Single changes to a minibinder against a Phytophthora expansin-like protein

The target was an expansin-like EG45 domain-containing protein from Phytophthora, possibly just one domain of it.

Target sequence: MVSALHYSALLALGVTATSAGQTYFQGDGTPYDLSAVDMGNCAFMSSWSQASTNYVALNQAQWDGLKHCGQCIEATCIDPKCKKNTAVTLQVVDRCPGCKYGDLDMSTSALTKIVGYNPGRIKIGWKYVDCPNPGTIKVCLKQGSNPWWVAIQPANTRIAVKGVSINGKTGKLLDGAYYYQIDSADEVSFNKLKVDVTSVEGDVVSGTYSMKVGGCVDTKKQF

Starting minibinder, 63 residues: NEEEIKQTFKEMVMFMIEIVENKENYTYEEAKEIVKKEIEKSGLPEKDQKTLLFDFRHMFLGA

This is the structural model for those sequences.
């Protein structure tokens, strides 16, 4: 159980611990807009249906090398200037390099739903949550992939991805966009590409797909 | 023949991978010029040279 003093210290760092051990963050929410979700730094080729209106850019300190791409957050207002306080779920699709720890750059429509108007800057609280109604996982083959350099993006996951393997090889998460990549000495066939997507909870969605460079396939499965 | 073209294409990809793995040592324009010169020396058909340059841009820039 966290004492009142411990709450005060954690709030100064933009972090509040609950008795259940959940991590809760606080910072400034600001509005912004993307022309499309694929313009975000995660470079999603397929998006959660709600991400078209409910998307977020993580601050630089919490970006963690794309590891949070596709995770969902639930945000609320903690500012006395808010006219409403509606909880809204948003998907991480982007990075805000000018944002500080705890801050989020949020789609204007989602922030307006939370606050009751379109603010310039407002105090928010947020936490990671499972993506609601995520549909099925998509796997996408990156432009620039060839038989000896292959990169796969997992999209529409309910929870965070721990890793992706491609034809049995462990993929490396790229640093410029949300893809897991392998080098192969053997010629990889895209007509029979085995992809295993593993969640942080150890769930595995496996399949062998016929894929096209720059395209996605529906796994018909979810975690 | 097609086997020789495939092998040369693979060799160019392996060279490109080495450049990308050391990308902190280059701007994109510097790396592109290095790769373009090696591809031109390869004697690959024009279509394959264009494919390699397209792949390199996406491999190096990440998006």
């Amino acid at each position: 159980m966290v004492s009142a003093l411990h709450y005060s210290a954690l709030l100064a760092l933009g972090v509040t611990a609950t008795s259940a051990g959940q991590t809760y963050f606080q910072g400034d929410g600001t509005p912004y807009d993307l022309s499309a979700v694929d313009m975000g730094n995660c470079a999603f080729m397929s998006s959660w249906s709600q991400a078209s209106t409910n998307y977020v850019a993580l601050n630089q300190a919490q970006w963690d090398g794309l590891k949070h791409c596709g995770q969902c957050i639930e945000a609320t207002c903690i500012d006395p200037k808010c006219k409403k306080n509606t909880a809204v779920t948003l998907q991480v699709v982007d990075r805000c390099p000018g944002c500080k720890y705890g801050d989020l750059d949020m789609s204007t429509s989602a922030l307006t739903k939370i606050v009751g108007y379109n603010p310039g800057r407002i105090k928010i609280g947020w936490k990671y949550v499972d993506c609601p109604n995520p549909g099925t996982i998509k796997v996408c083959l990156k432009q620039g992939s060839n038989p000896w350099w292959v990169a796969i993006q997992p999209a529409n996951t309910r929870i965070a991805v721990k890793g992706v393997s491609i034809n049995g090889k462990t993929g490396k998460l790229l640093d410029g966009a949300y893809y897991y990549q392998i080098d192969s000495a053997d010629e990889v066939s895209f007509n029979k590409l085995k992809v295993d997507v593993t969640s942080v909870e150890g769930d595995v969605v496996s399949g062998t797909y016929s894929m096209k460079v720059g395209g996605c396939v529906d796994t018909k499965k979810q975690f | 023949n097609e086997e020789e073209i495939k092998q040369t294409f693979k060799e160019m990809v392996m060279f490109m991978i080495e450049i990308v793995e050391n990308k902190e040592n280059y701007t994109y324009e510097e790396a592109k010029e290095i790769v373009k010169k090696e591809i031109e020396k390869s004697g690959l058909p024009e279509k394959d040279q264009k494919t390699l340059l397209f792949d390199f841009r996406h491999m190096f820039l990440g998006a």

The site on the target included a loop stretch from Lys142 to Asn146, the adjacent Trp148 and Trp149, and residues between Asp175 and Glu187. The binder faced it with helices 1 and 3.

Nothing was measured in a lab: structures were predicted, and each effect was called from the model's interface score. Each trial made one change to the parent sequence, meaning the best binder up to that point.

Trial 1 changed Phe9 to Trp in helix 1, and predicted affinity decreased. Both rings rested against target Trp148, but the variant lost the hydrogen bond from binder Asp55 to target Asn146. The larger indole may have shifted how the binder sat. Phe9 was kept.

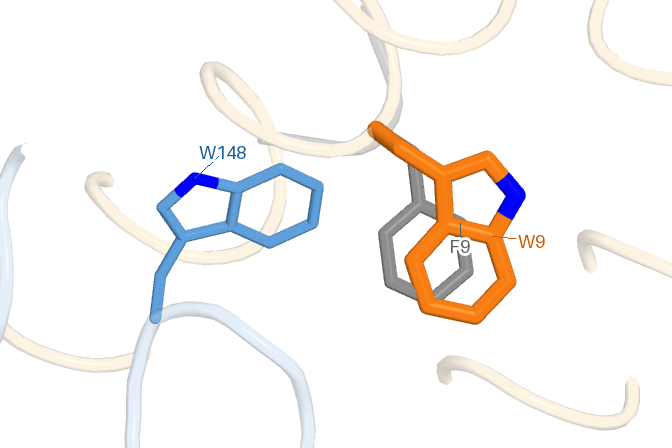
Phe9 to Trp beside target Trp148, with the old side chain gray, the new one orange and target residues blue. Only one of the repeated predictions is pictured each time, with dashes for its possible hydrogen bonds; a bond that most other predictions lack is treated as absent in the text.

Trial 2, Met12 to Leu in helix 1, was predicted to be neutral. Neither side chain made a lasting contact with the target, which probably explained why exchanging one hydrophobic residue for another mattered little. The parent sequence stood.

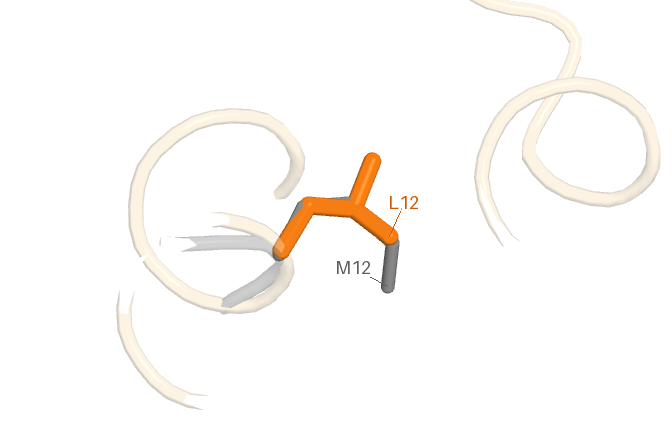
Met12 to Leu, with no target residue near enough to draw.

In trial 3, Val13 to Ile in helix 1 left predicted affinity about level. Both branched side chains lay against target Asn146 and Trp148. There seemed to be room for an extra carbon but no reward for it, and Val13 stayed.

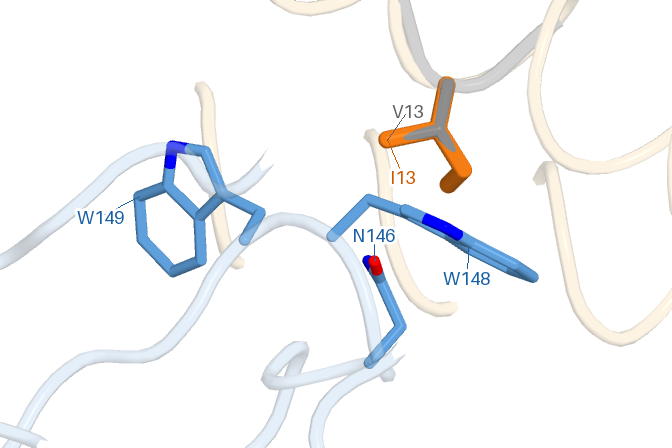
Val13 to Ile with target Asn146, Trp148 and Trp149.

Trial 4 changed Ala63 to Pro in the binder's terminal loop, and the variant was superior by the score. Alanine had only grazed target Lys142 and Ala177. Proline settled against target Ala43 and Ala177, and binder Gly62 gained a backbone hydrogen bond to target Lys142. The ring probably steadied the chain end while offering nonpolar surface to the alanines. Pro63 entered the parent sequence.

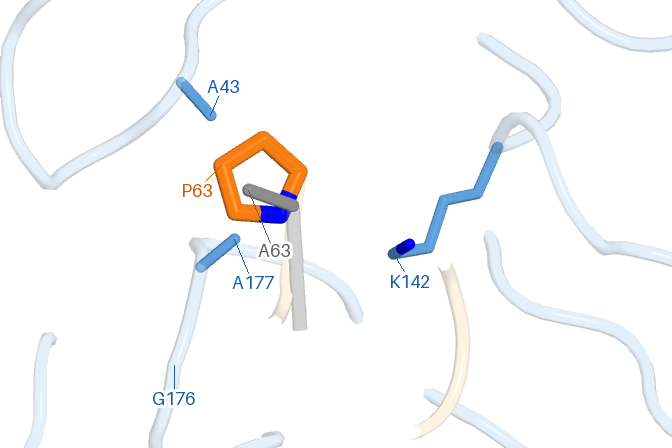
Ala63 to Pro with target Ala43, Lys142, Gly176 and Ala177.

Trial 5, Met59 to Leu in helix 3, was predicted to be severely damaging. Methionine had rested on target Trp149, whereas the variant could not be placed reliably on the target. Leucine is also hydrophobic, but its shorter, branched side chain may have fitted the indole poorly. Met59 was retained.

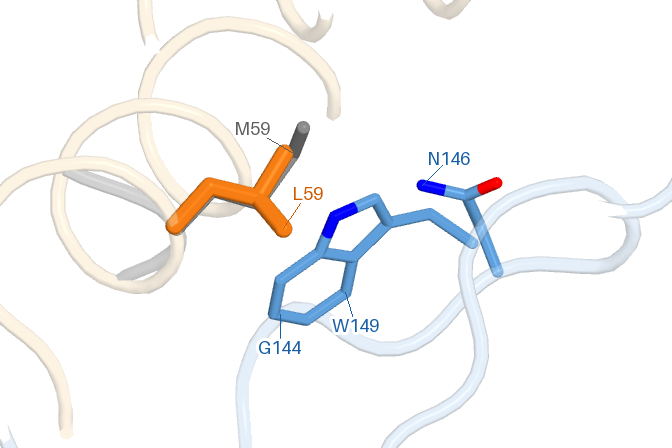
Met59 to Leu, overlaid on the parent's pose, with target Gly144, Asn146 and Trp149.

Trial 6 changed Phe54 to Pro in helix 3, and predicted affinity decreased sharply. The contact with target Gln143 disappeared. Binder Asp55 also lost its hydrogen bond to target Asn146, and binder Pro63 left target Ala43. Proline lacks the amide hydrogen that a helix uses, so it probably distorted the backbone as well as removing the aromatic ring. The change was dropped.

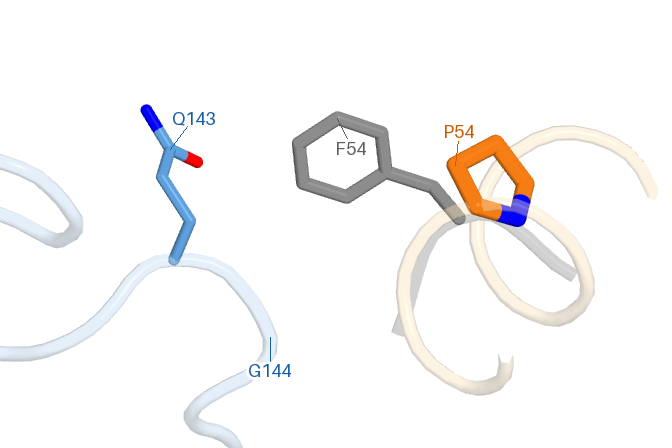
Phe54 to Pro with target Gln143 and Gly144.

In trial 7, Met14 to Asn in helix 1 was far inferior by the score. Methionine had lain against target Trp148, and with asparagine the model found no dependable binding arrangement. A short polar amide was presumably a poor partner for that aromatic surface. The parent sequence was unchanged.

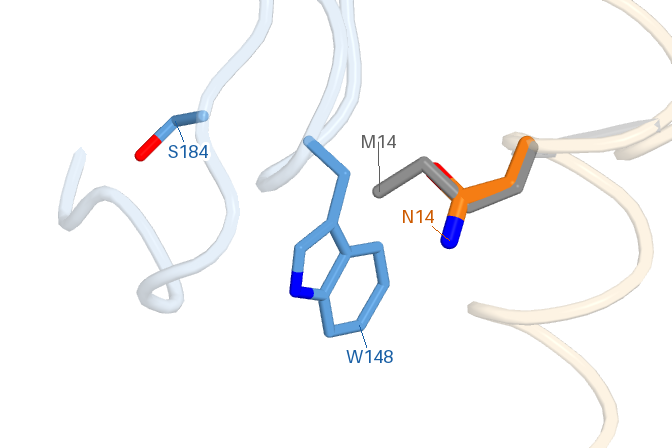
Met14 to Asn, overlaid on the parent's pose, with target Trp148 and Ser184.

Trial 8, Lys10 to Leu in helix 1, was predicted to be strongly deleterious. Lysine had touched target Trp148 and Ala185 and hydrogen-bonded to the latter's backbone. The variant's placement was uncertain. Leucine has neither the reach nor the hydrogen bond donor of lysine, and either might have mattered. Lys10 stayed.

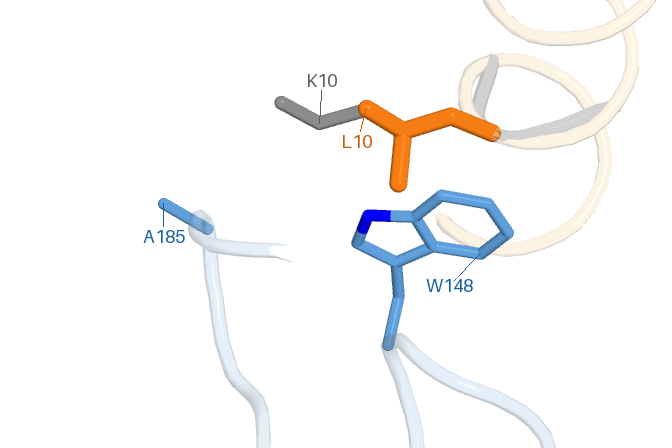
Lys10 to Leu, overlaid on the parent's pose, with target Trp148 and Ala185.

Trial 9 changed Asp55 to Asn in helix 3, which was predicted to be tolerated. Asparagine still met target Gly144 but lacked the hydrogen bond to target Asn146. Binder Lys10, His58 and Pro63 also lost their packing against target Ala185, Gly144 and Ala43, respectively. Neither these contacts nor the negative charge seemed essential. With no gain, Asp55 was kept.

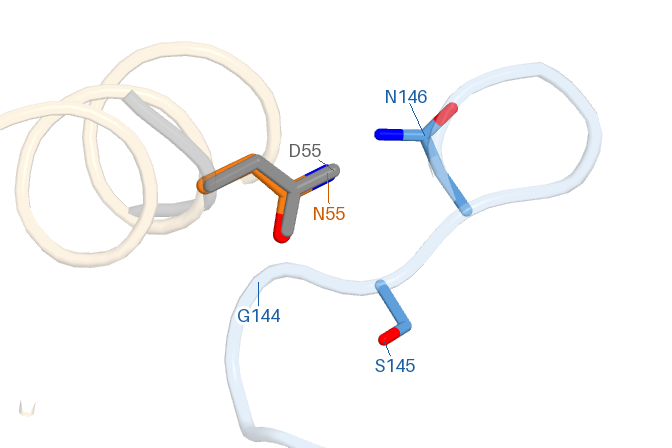
Asp55 to Asn with target Gly144, Ser145 and Asn146.

With Met59 to Phe in trial 10, predicted affinity decreased greatly. Where methionine had met target Trp149, there was now no trustworthy model of the contact. Aromatic rings can pair well with tryptophan, but a rigid ring may not have fitted the space that flexible methionine occupied. The change was discarded.

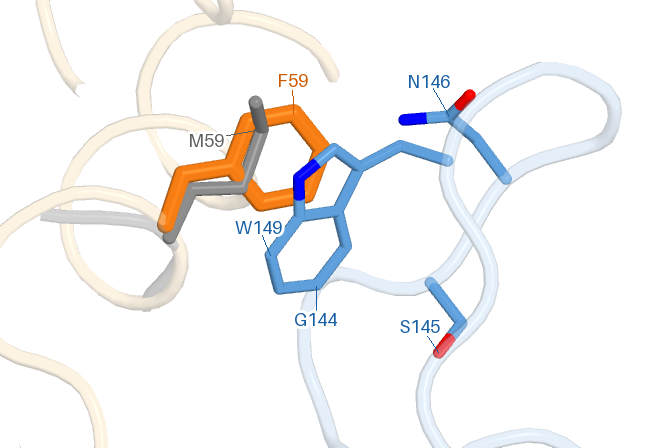
Met59 to Phe, overlaid on the parent's pose, with target Gly144, Ser145, Asn146 and Trp149.

Trial 11, Met59 to Trp, was far inferior by the score. Again the binder could not be positioned with confidence. Together with leucine and phenylalanine, this suggested that the space beside target Trp149 suited a slender, unbranched chain, and that hydrophobicity alone was insufficient. Met59 remained.

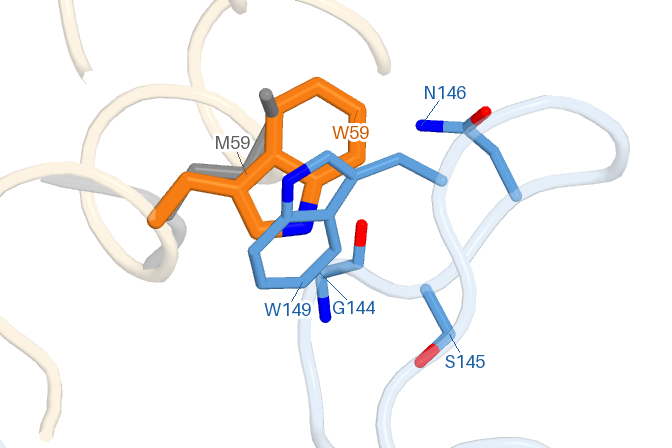
Met59 to Trp, overlaid on the parent's pose, with target Gly144, Ser145, Asn146 and Trp149.

Trial 12 changed Ile17 to Met in helix 1 and was predicted to be highly damaging. Methionine still touched target Trp149 and Asp183. Elsewhere, binder Lys10 lost its packing against target Ala185, binder Asp55 lost its hydrogen bond, and binder Glu21 no longer sat near the like-charged target Asp183. Similar losses had been tolerated in trial 9, so the contacts did not explain so large a drop. Ile17 was kept.

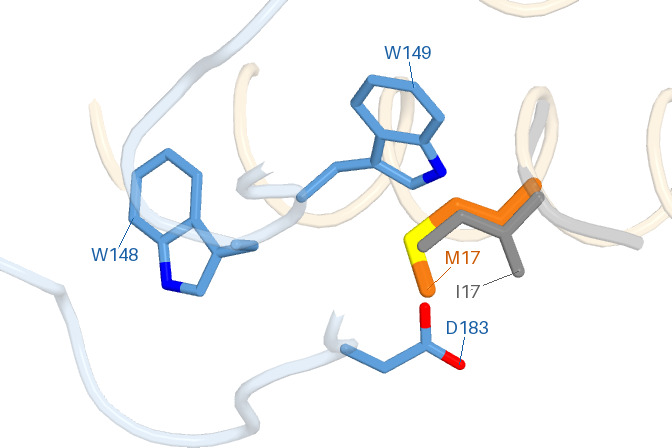
Ile17 to Met with target Trp148, Trp149 and Asp183.

In trial 13, Met14 to Glu decreased predicted affinity steeply. No reliable complex emerged. Glutamate is about as long as methionine, but burying its charge against target Trp148 would probably be costly. As with asparagine, the position appeared to disfavor a polar group, and the change was dropped.

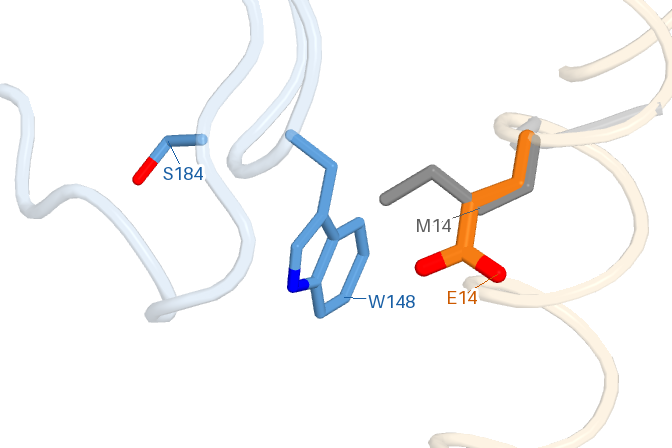
Met14 to Glu, overlaid on the parent's pose, with target Trp148 and Ser184.

Trial 14, Lys6 to His in helix 1, was predicted to be neutral. Histidine stayed against target Trp148 and replaced the salt bridge to target Glu187 with a hydrogen bond, apparently an adequate substitute. Binder Lys10 and Ile17 lost packing against target Ala185 and Asp183, respectively, and binder Asp55 lost its hydrogen bond, without evident net cost. Lys6 stayed.

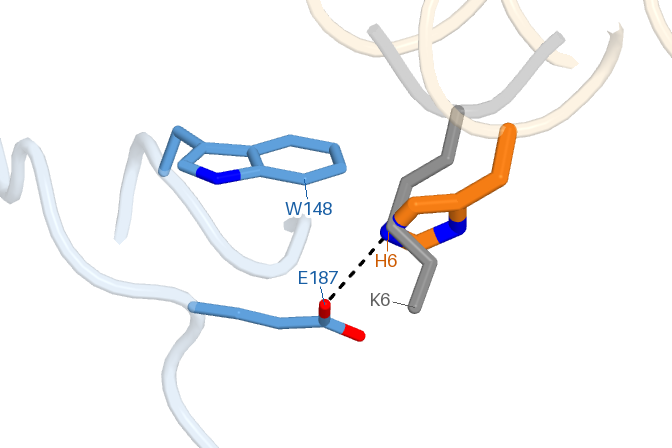
Lys6 to His with target Trp148 and Glu187.

Trial 15, Met14 to Phe, was predicted to be beneficial. Phenylalanine preserved the contact with target Trp148 and also reached target Ser184. Its broad nonpolar ring probably covered this patch more fully, consistent with the poor results for asparagine and glutamate. Phe14 entered the parent sequence.

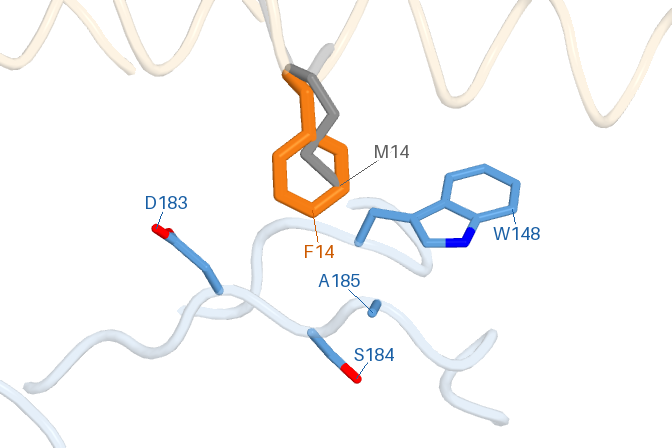
Met14 to Phe with target Trp148, Asp183, Ser184 and Ala185.

The best design overall carried Ala63 to Pro and Met14 to Phe. It was far superior to the start by the score, and its interface was confidently predicted.

Final sequence: NEEEIKQTFKEMVFFMIEIVENKENYTYEEAKEIVKKEIEKSGLPEKDQKTLLFDFRHMFLGP

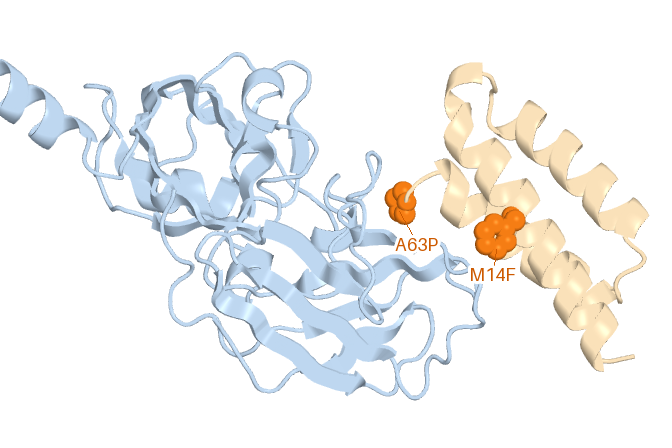
The final complex, with the target pale blue, the binder pale orange and the changed side chains, Phe14 and Pro63, as orange spheres.

The predictions favored a binder that covered target Trp148 and Trp149 with well-fitted nonpolar side chains. Against Trp148, that meant phenylalanine at binder positions 9 and 14 and valine or isoleucine at 13, joined by lysine at 10, which also bonded to the backbone of target Ala185. Against Trp149, it meant isoleucine at 17 and methionine at 59. Around this patch, they favored binder Phe54 on target Gln143 and binder Pro63 on target Ala43 and Ala177.

There was latitude at binder positions 6 (lysine or histidine), 12 (methionine or leucine) and 55 (aspartate or asparagine). The predictions argued against polar or acidic residues at 14, branched or aromatic ones at 59, tryptophan at 9, leucine at 10, methionine at 17, and proline within helix 3 at 54.